Side-chain changes in a minibinder against a bacterial deaminase-reductase domain

The target is a bacterial bifunctional deaminase-reductase C-terminal domain-containing protein.

Target sequence: MSTKCSVFIAASLDGYISREDGSIDWLMKANTLARPGEDCGYKSFISTVDGLIMGRHSYEKVLSFDDWPYGNLPVVVMSSQALAIPEQLRACVTVSAETPVALVQRLSRQEARHLYIDGGITIQGFLANNLINEMTITFIPVLLGSGRSLFGPLKNDIELHHVETQTFDGGFVQVKYRIGSLKES

Starting binder sequence: SEKEKKEQAEAFQLYKEHVQWKLDNKDATNEDLKKFLEKMKKKYKDSKRVQDLIKKILKIIKKNKKESFALVHLKIYFVFAKDFGLYVPGSIN

Predicted complex (target, then binder):
């Protein structure tokens, strides 16, 4: 049984997901030119997901917001240290010190079918372990020149197979790539 | 409904004005942002949806007086995105 791990994220054309301080002011500006209500397929994507994996810093940032944005979707927070989980989230949020490989293997045994991998460092770690099967990247028409990178060092090239490309108002270009064996699809 | 479409357009206009204000006021503080929002509250006095959005944003500013402007702005963006479905896929980091 194979579990699909997917990336769904926006980036600058030159591959950054935020400024160094985590700011996304550039995305906020770009969205002023978008069609109101345009989510670039996010709601459709999230409806196919049965689990979300994120890093500790992403979890802490999301937790600081007034509203938890993932409803009852199971979430695993990757951390080697204990984390406080508010009582209202204990039914759906867990913490794991497992490696990416071990975590995916465990969730697969628990019959997870589709995992959403989020956060730049977490995505990079999953790519480095050949765990990502699909990437949907919405390129925003901006060059940032610096910031927090979507991608990091790889020991070997990762070959991508094009699935589709769409455009949206505001100059957004969304690409979807598959990674891995055709026999598993 | 026509009323819902009008209020959505007004909420999106508030969003555009907020973004333009930030571009024009790069050295602004959270207190400057609060003053801007009080002006918008008067401008959109007849829009319940916009009034509700501004109330949420002012609460965020009040709760986060000691946080960086970048973090406060990100939280405000999330309020707009939730209200009218702006594209914010992936991590907030």
């Amino acid at each position: 049984m194979s579990t699909k791990c997917s990336v769904f994220i926006a980036a600058s054309l030159d591959g950054y997901i935020s400024r160094e301080d985590g700011s996304i002011d550039w995305l906020m500006k770009a969205n002023t030119l978008a069609r109101p209500g345009e989510d670039c397929g996010y709601k459709s994507f999230i409806s196919t997901v049965d689990g979300l994996i994120m890093g500790r810093h992403s979890y802490e940032k999301v937790l600081s917001f007034d509203d938890w944005p993932y409803g009852n979707l199971p979430v695993v927070v990757m951390s080697s240290q204990a984390l406080a989980i508010p009582e209202q989230l204990r039914a759906c949020v867990t913490v794991s010190a497992e490696t990416p490989v071990a975590l995916v293997q465990r969730l697969s045994r628990q019959e997870a079918r589709h995992l959403y991998i989020d956060g730049g460092i977490t995505i990079q770690g999953f790519l480095a372990n050949n765990l990502i099967n699909e990437m949907t990247i919405t390129f925003i028409p901006v060059l940032l020149g610096s910031g927090r990178s979507l991608f990091g060092p790889l020991k070997n090239d990762i070959e991508l197979h094009h699935v589709e490309t769409q455009t949206f108002d505001g100059g957004f270009v969304q690409v979807k790539y598959r990674i891995g064996s055709l026999k598993e699809s | 409904s026509e009323k819902e479409k009008k209020e959505q357009a007004e909420a999106f206009q508030l969003y555009k004005e907020h973004v333009q204000w930030k571009l024009d006021n790069k050295d602004a503080t959270n207190e400057d942002l609060k003053k801007f929002l009080e002006k918008m509250k008067k401008k959109y006095k007849d829009s319940k949806r916009v009034q509700d959005l501004i109330k949420k944003i002012l609460k965020i500013i009040k709760k986060n007086k000691k946080e960086s402007f970048a973090l406060v702005h990100l939280k405000i963006y999330f309020v707009f995105a939730k209200d009218f479905g702006l594209y914010v896929p992936g991590s907030i980091n």

All structures and binding outcomes here are computed predictions, with no experiment behind them.

There is reason to expect that mutating binder Tyr15 to Phe makes binding neither stronger nor weaker. In helix 1, the tyrosine hydrogen bonds to the backbone of target Met28 and rests against Met28, Asn31 and Thr32. Phenylalanine gives up the bond but keeps the packing, which suggests that the hydroxyl is dispensable. The starting design remains the parent, the best so far and the basis for the next mutations.

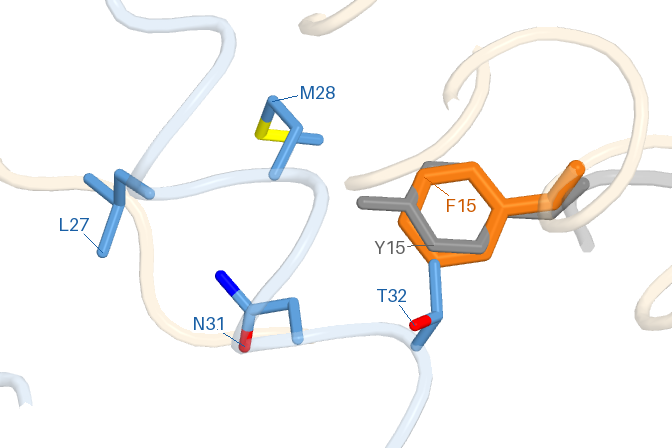
Binder Tyr15 to Phe, with the old side chain gray, the new one orange, and target Leu27, Met28, Asn31 and Thr32 blue. Dashes in these pictures mark polar contacts in a single prediction; only those that persist from model to model count as bonds in the text.

For the design with Phe78 to Arg and Phe84 to Leu, both in helix 4, predicted binding strength grows greatly. Arg78 preserves the contact with target Phe65 and adds a salt bridge to Asp67 and a hydrogen bond to its backbone. Leu84 retains the backbone bond to target Gly37, and binder Gly85 gains one to target Glu38. Either mutation could be responsible, and both pass into the new parent.

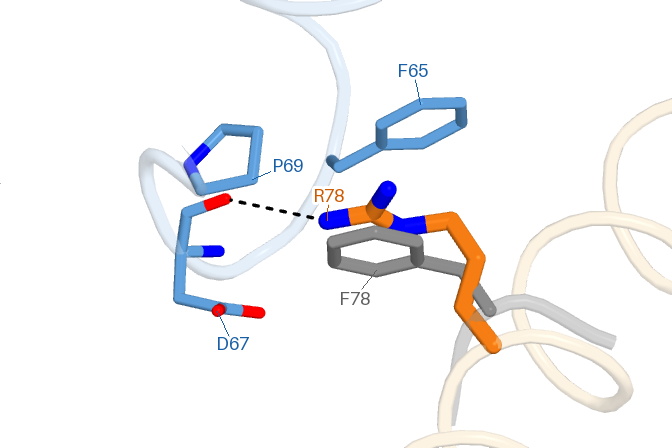
Binder Phe78 to Arg, beside target Phe65, Asp67 and Pro69.

Built from this parent, the design with Tyr15 to Leu and Lys82 to Glu is predicted to be the weaker binder. Leu15 loses the bond to target Met28 and the contact with Asn31. In helix 4, Glu82 replaces a salt-bridge partner of target Asp67 with a like charge. Both losses may matter, and the parent stays.

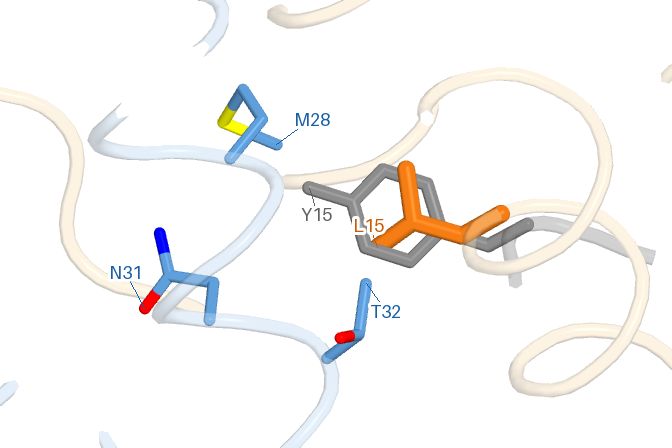
Binder Tyr15 to Leu, beside target Met28, Asn31 and Thr32.

Within the binding region of helix 4, Lys75 to Met with Arg78 to Ala is predicted to disfavor binding. Met75 still lies against target Phe65 but cannot donate lysine's hydrogen bond to the Ser64 backbone. Ala78 no longer reaches target Phe65 or Asp67. This patch seems to suit long, positive side chains, and neither mutation is kept.

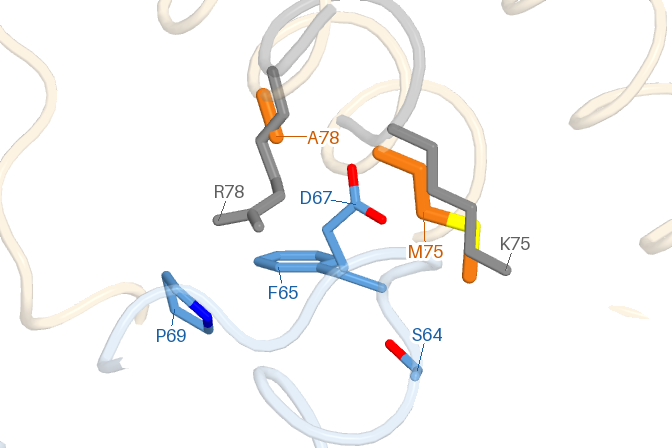
Binder Lys75 to Met and Arg78 to Ala, near target Ser64, Phe65 and Asp67.

There is reason to expect that Phe12 to Asn makes binding much weaker. The phenyl ring in helix 1 covers target Thr32 and Pro36, whereas the small, polar asparagine only grazes Pro36. Because this mutation comes alone, it points to nonpolar packing here as an important support. The parent keeps Phe12.

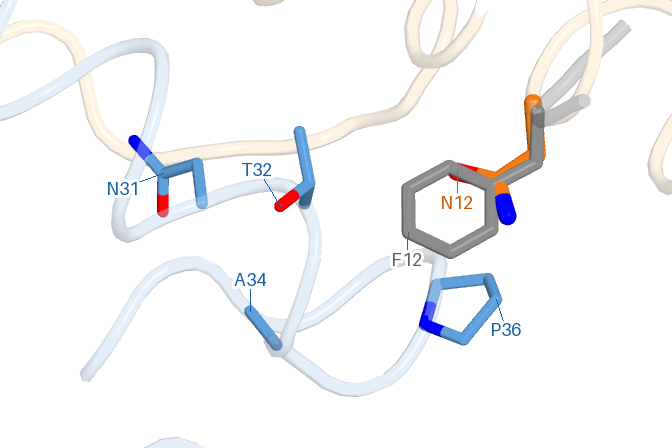
Binder Phe12 to Asn, near target Thr32, Ala34 and Pro36.

With Ala9 to Lys and Glu67 to Asn, predicted binding strength persists. Neither position, in helix 1 and a loop respectively, has a steady contact with the target before or after, which probably explains the tolerance. The parent is unchanged.

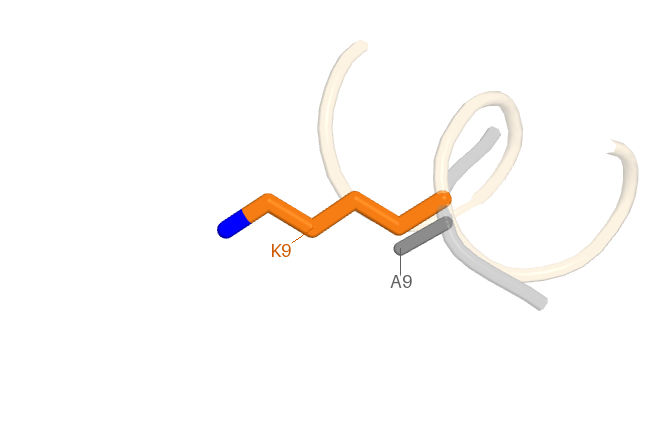
Binder Ala9 to Lys, with no target residue close enough to be drawn.

The design with Lys22 to His and Asn93 to Asp is computed to bind about as well as the parent. Either residue at position 22 in helix 1 only brushes target Asp25. At the binder's C terminus, Asp93 keeps the bonds to target Ser58 and Arg148 and adds one to the Gly120 backbone, while binder Arg78 loses its bond to the backbone of target Asp67. These changes may offset each other, and neither mutation is carried forward.

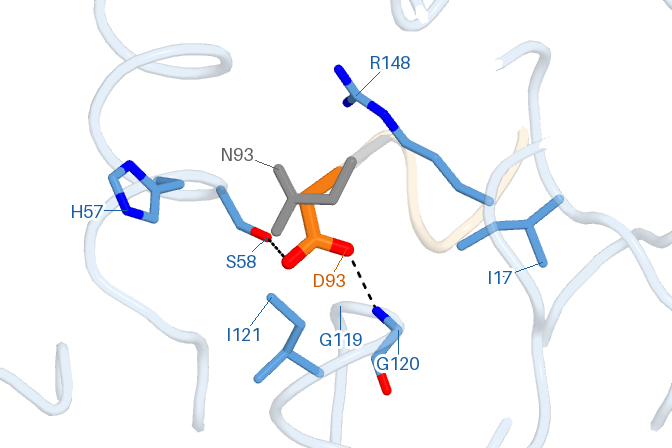
Binder Asn93 to Asp, near target Ser58, Gly119, Gly120 and Arg148.

Ile57 to Gly, in helix 3, is predicted to favor binding. Neither residue has a steady contact with the target. Elsewhere, binder His73, Leu84 and Ser91 gain contacts with target Met28, Pro36 and Ser58 respectively, while other contacts lapse. The effect is presumably indirect, and the contacts do not explain it. This design becomes the parent.

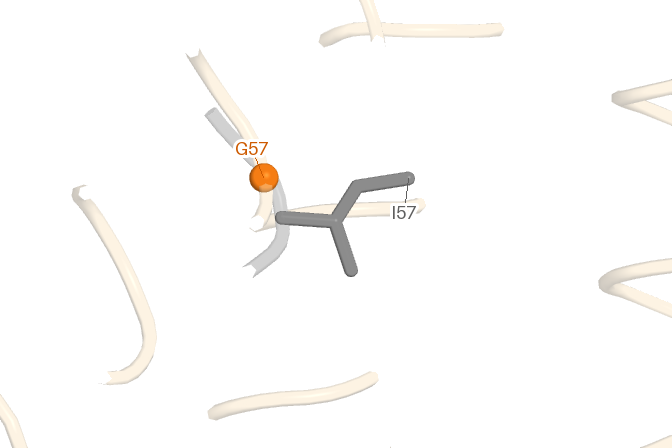
Binder Ile57 to Gly, with no target residue near enough to appear.

There is reason to expect that Leu23 to Asn with Tyr87 to Arg makes binding weaker. In helix 1, Asn23 gives up leucine's contact with target Lys29. In the binder's C-terminal loop, Arg87 still meets target Asp39 and Tyr42, but tyrosine's contacts with Phe8 and Ala10 disappear, along with a backbone bond to target Asn31. A charged group may suit those nonpolar strand residues poorly. Both mutations are dropped.

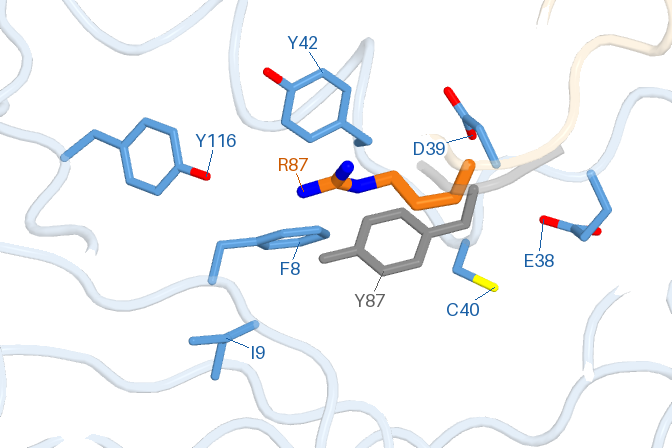
Binder Tyr87 to Arg, near target Phe8, Asp39 and Tyr42.

For the design with Phe12 to Trp and Leu84 to Phe, predicted binding strength shrinks sharply. Trp12 touches target Pro36 but loses Thr32. Phe84 holds the backbone bond to target Gly37 but loses leucine's contact with Pro36. Bulkier side chains may fit badly around this target loop, although the two effects cannot be separated. The parent stands.

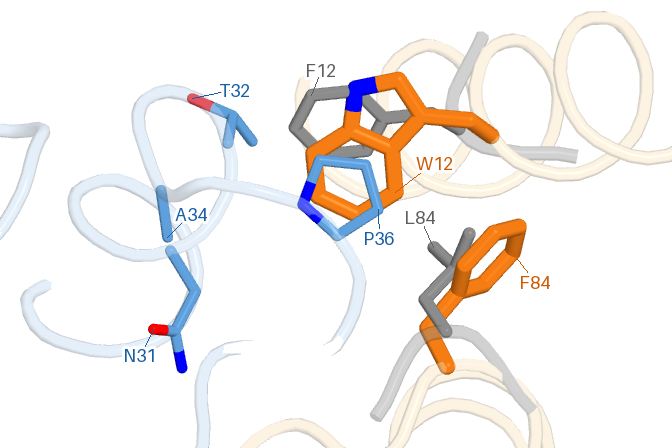
Binder Phe12 to Trp and Leu84 to Phe, near target Asn31, Thr32 and Pro36.

The design with Leu86 to Met and Ser91 to Lys, both in the terminal loop, is modelled as a weaker binder than the parent. Met86 keeps contact with target Asn31 and adds Pro36. Lys91, however, loses serine's hydrogen bond to target Asp118 and only skims Ile24 and Lys61, perhaps because it is too long for the site. Neither is retained.

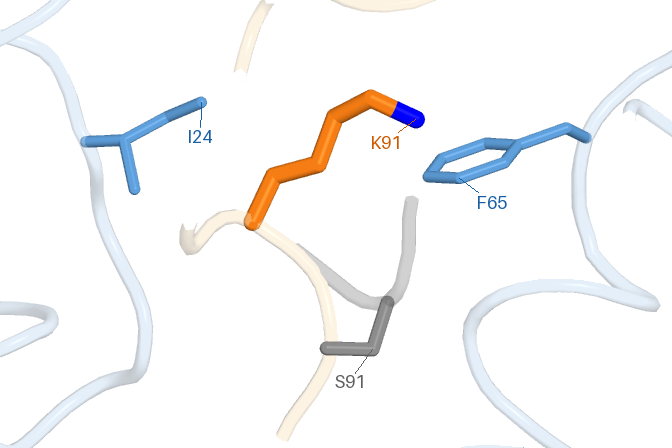
Binder Ser91 to Lys, with the old binder laid onto the new pose, near target Ile24 and Phe65.

Within the binding region, Tyr15 to Phe with Ile92 to Gly is expected to favor binding. Phe15 again gives up the bond to target Met28 while staying against Asn31 and Thr32. Gly92 sheds isoleucine's packing against target Ile17 and Ile24, but binder Gly85 and Asn93 gain bonds to the backbones of target Asp39 and Ala10 respectively. Since Phe15 alone is neutral in the starting design, a plausible inference is that glycine lets the loop settle better. Both mutations enter the parent.

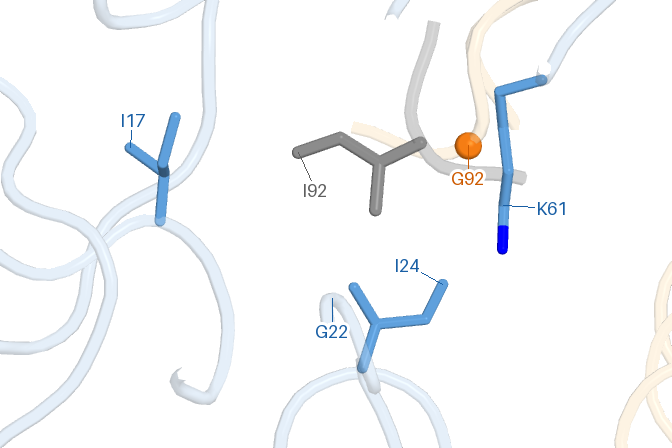
Binder Ile92 to Gly, near target Ile17, Ile24 and Lys61.

There is reason to expect that Tyr77 to Phe with Asn93 to Lys makes binding weaker. In helix 4, Phe77 stays against target Met28 but lacks the hydroxyl that bonds to Asn31. Lys93 trades bonds to the backbones of target Ala10 and Ile17 for contact with Ile9. Lost hydrogen bonding at either site could account for the result, and the parent stays.

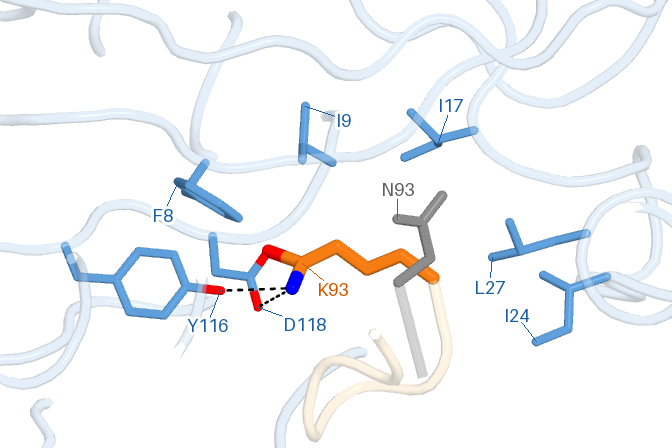
Binder Asn93 to Lys, near target Ile9, Ile17 and Leu27.

With Val19 to Met and Gly90 to Tyr, predicted binding strength shrinks. In helix 1, Met19 adds target Lys29 to valine's contacts with Met28 and Thr32. Tyr90 lies against target Tyr42, Pro69 and Tyr70 but forfeits glycine's backbone bond to Tyr42, and neighboring binder residues lose contacts too. The added bulk may displace the loop. Neither mutation is kept.

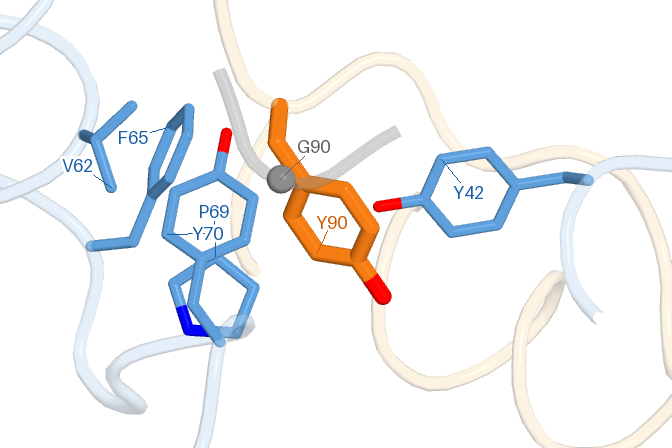
Binder Gly90 to Tyr, near target Tyr42, Pro69 and Tyr70.

Built from the same parent, the design with Gly85 to Asp and Ser91 to His is predicted to be the weaker binder. Asp85 forms a salt bridge with target Lys43 but loses the backbone bonds to Glu38 and Asp39. His91 loses serine's bonds to target Tyr70 and Asp118 and makes only glancing contacts. The new charge pair apparently cannot make up for these losses, and the design is set aside.

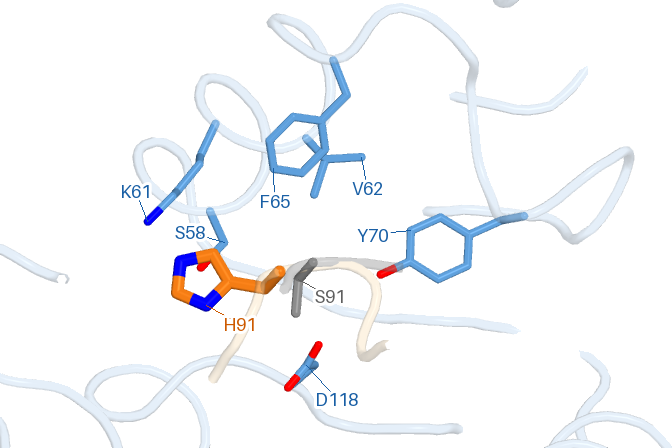
Binder Ser91 to His, near target Ser58, Tyr70 and Asp118.

At the interface, Phe15 to Lys with Leu84 to Phe is predicted to disfavor binding strongly. Lys15 hardly reaches target Asn31, where the ring covers both Asn31 and Thr32, and Phe84 loses the backbone bond to target Gly37. Binder Phe12 also parts from target Thr32, suggesting a wider disturbance. The parent is retained.

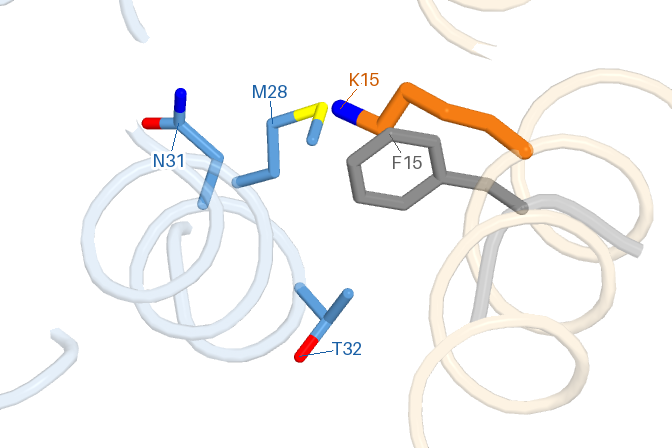
Binder Phe15 to Lys, beside target Met28, Asn31 and Thr32.

The best design overall carries Tyr15 to Phe, Ile57 to Gly, Phe78 to Arg, Phe84 to Leu and Ile92 to Gly. It is predicted to bind far better than the starting design, and its interface is modelled with confidence.

Final binder sequence: SEKEKKEQAEAFQLFKEHVQWKLDNKDATNEDLKKFLEKMKKKYKDSKRVQDLIKKGLKIIKKNKKESFALVHLKIYRVFAKDLGLYVPGSGN

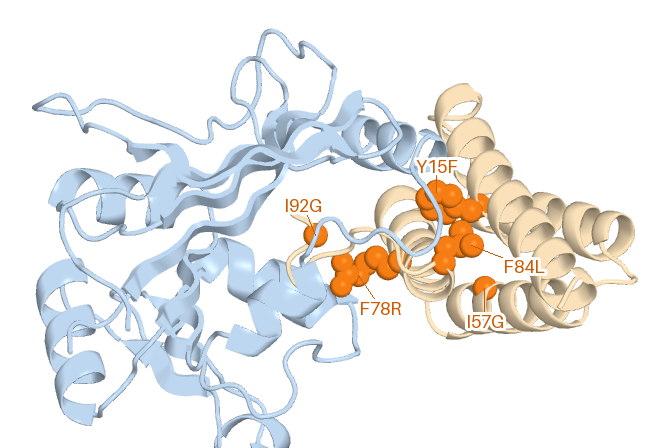
The final complex, with the target pale blue, the binder pale orange and the side chains that differ from the start as orange spheres.

Against this target, the predictions favor phenyl rings at binder positions 12 and 15, covering target Asn31, Thr32 and Pro36, with no need for a hydroxyl at 15. In helix 4, they favor Tyr77 as a hydrogen-bond partner for target Asn31, the long, positive Lys75 and Arg78 beside target Phe65 and its acidic neighbors, and leucine at 84. In the terminal loop, they favor an aromatic residue at 87 against target Phe8 and Ala10, Ser91 bonding to target Asp118, a short polar residue at 93, and glycines at 85, 90 and 92, which probably help the loop form its hydrogen bonds. Glycine at 57 is also favored, for unclear reasons.

The predictions argue against replacing the binder's rings at 12, 15 and 87 with polar side chains, enlarging 12 and 84, removing positive charge from helix 4, and crowding the small loop positions. Most of these preferences rest on paired mutations, so they are less certain than the preference for phenylalanine over asparagine at 12.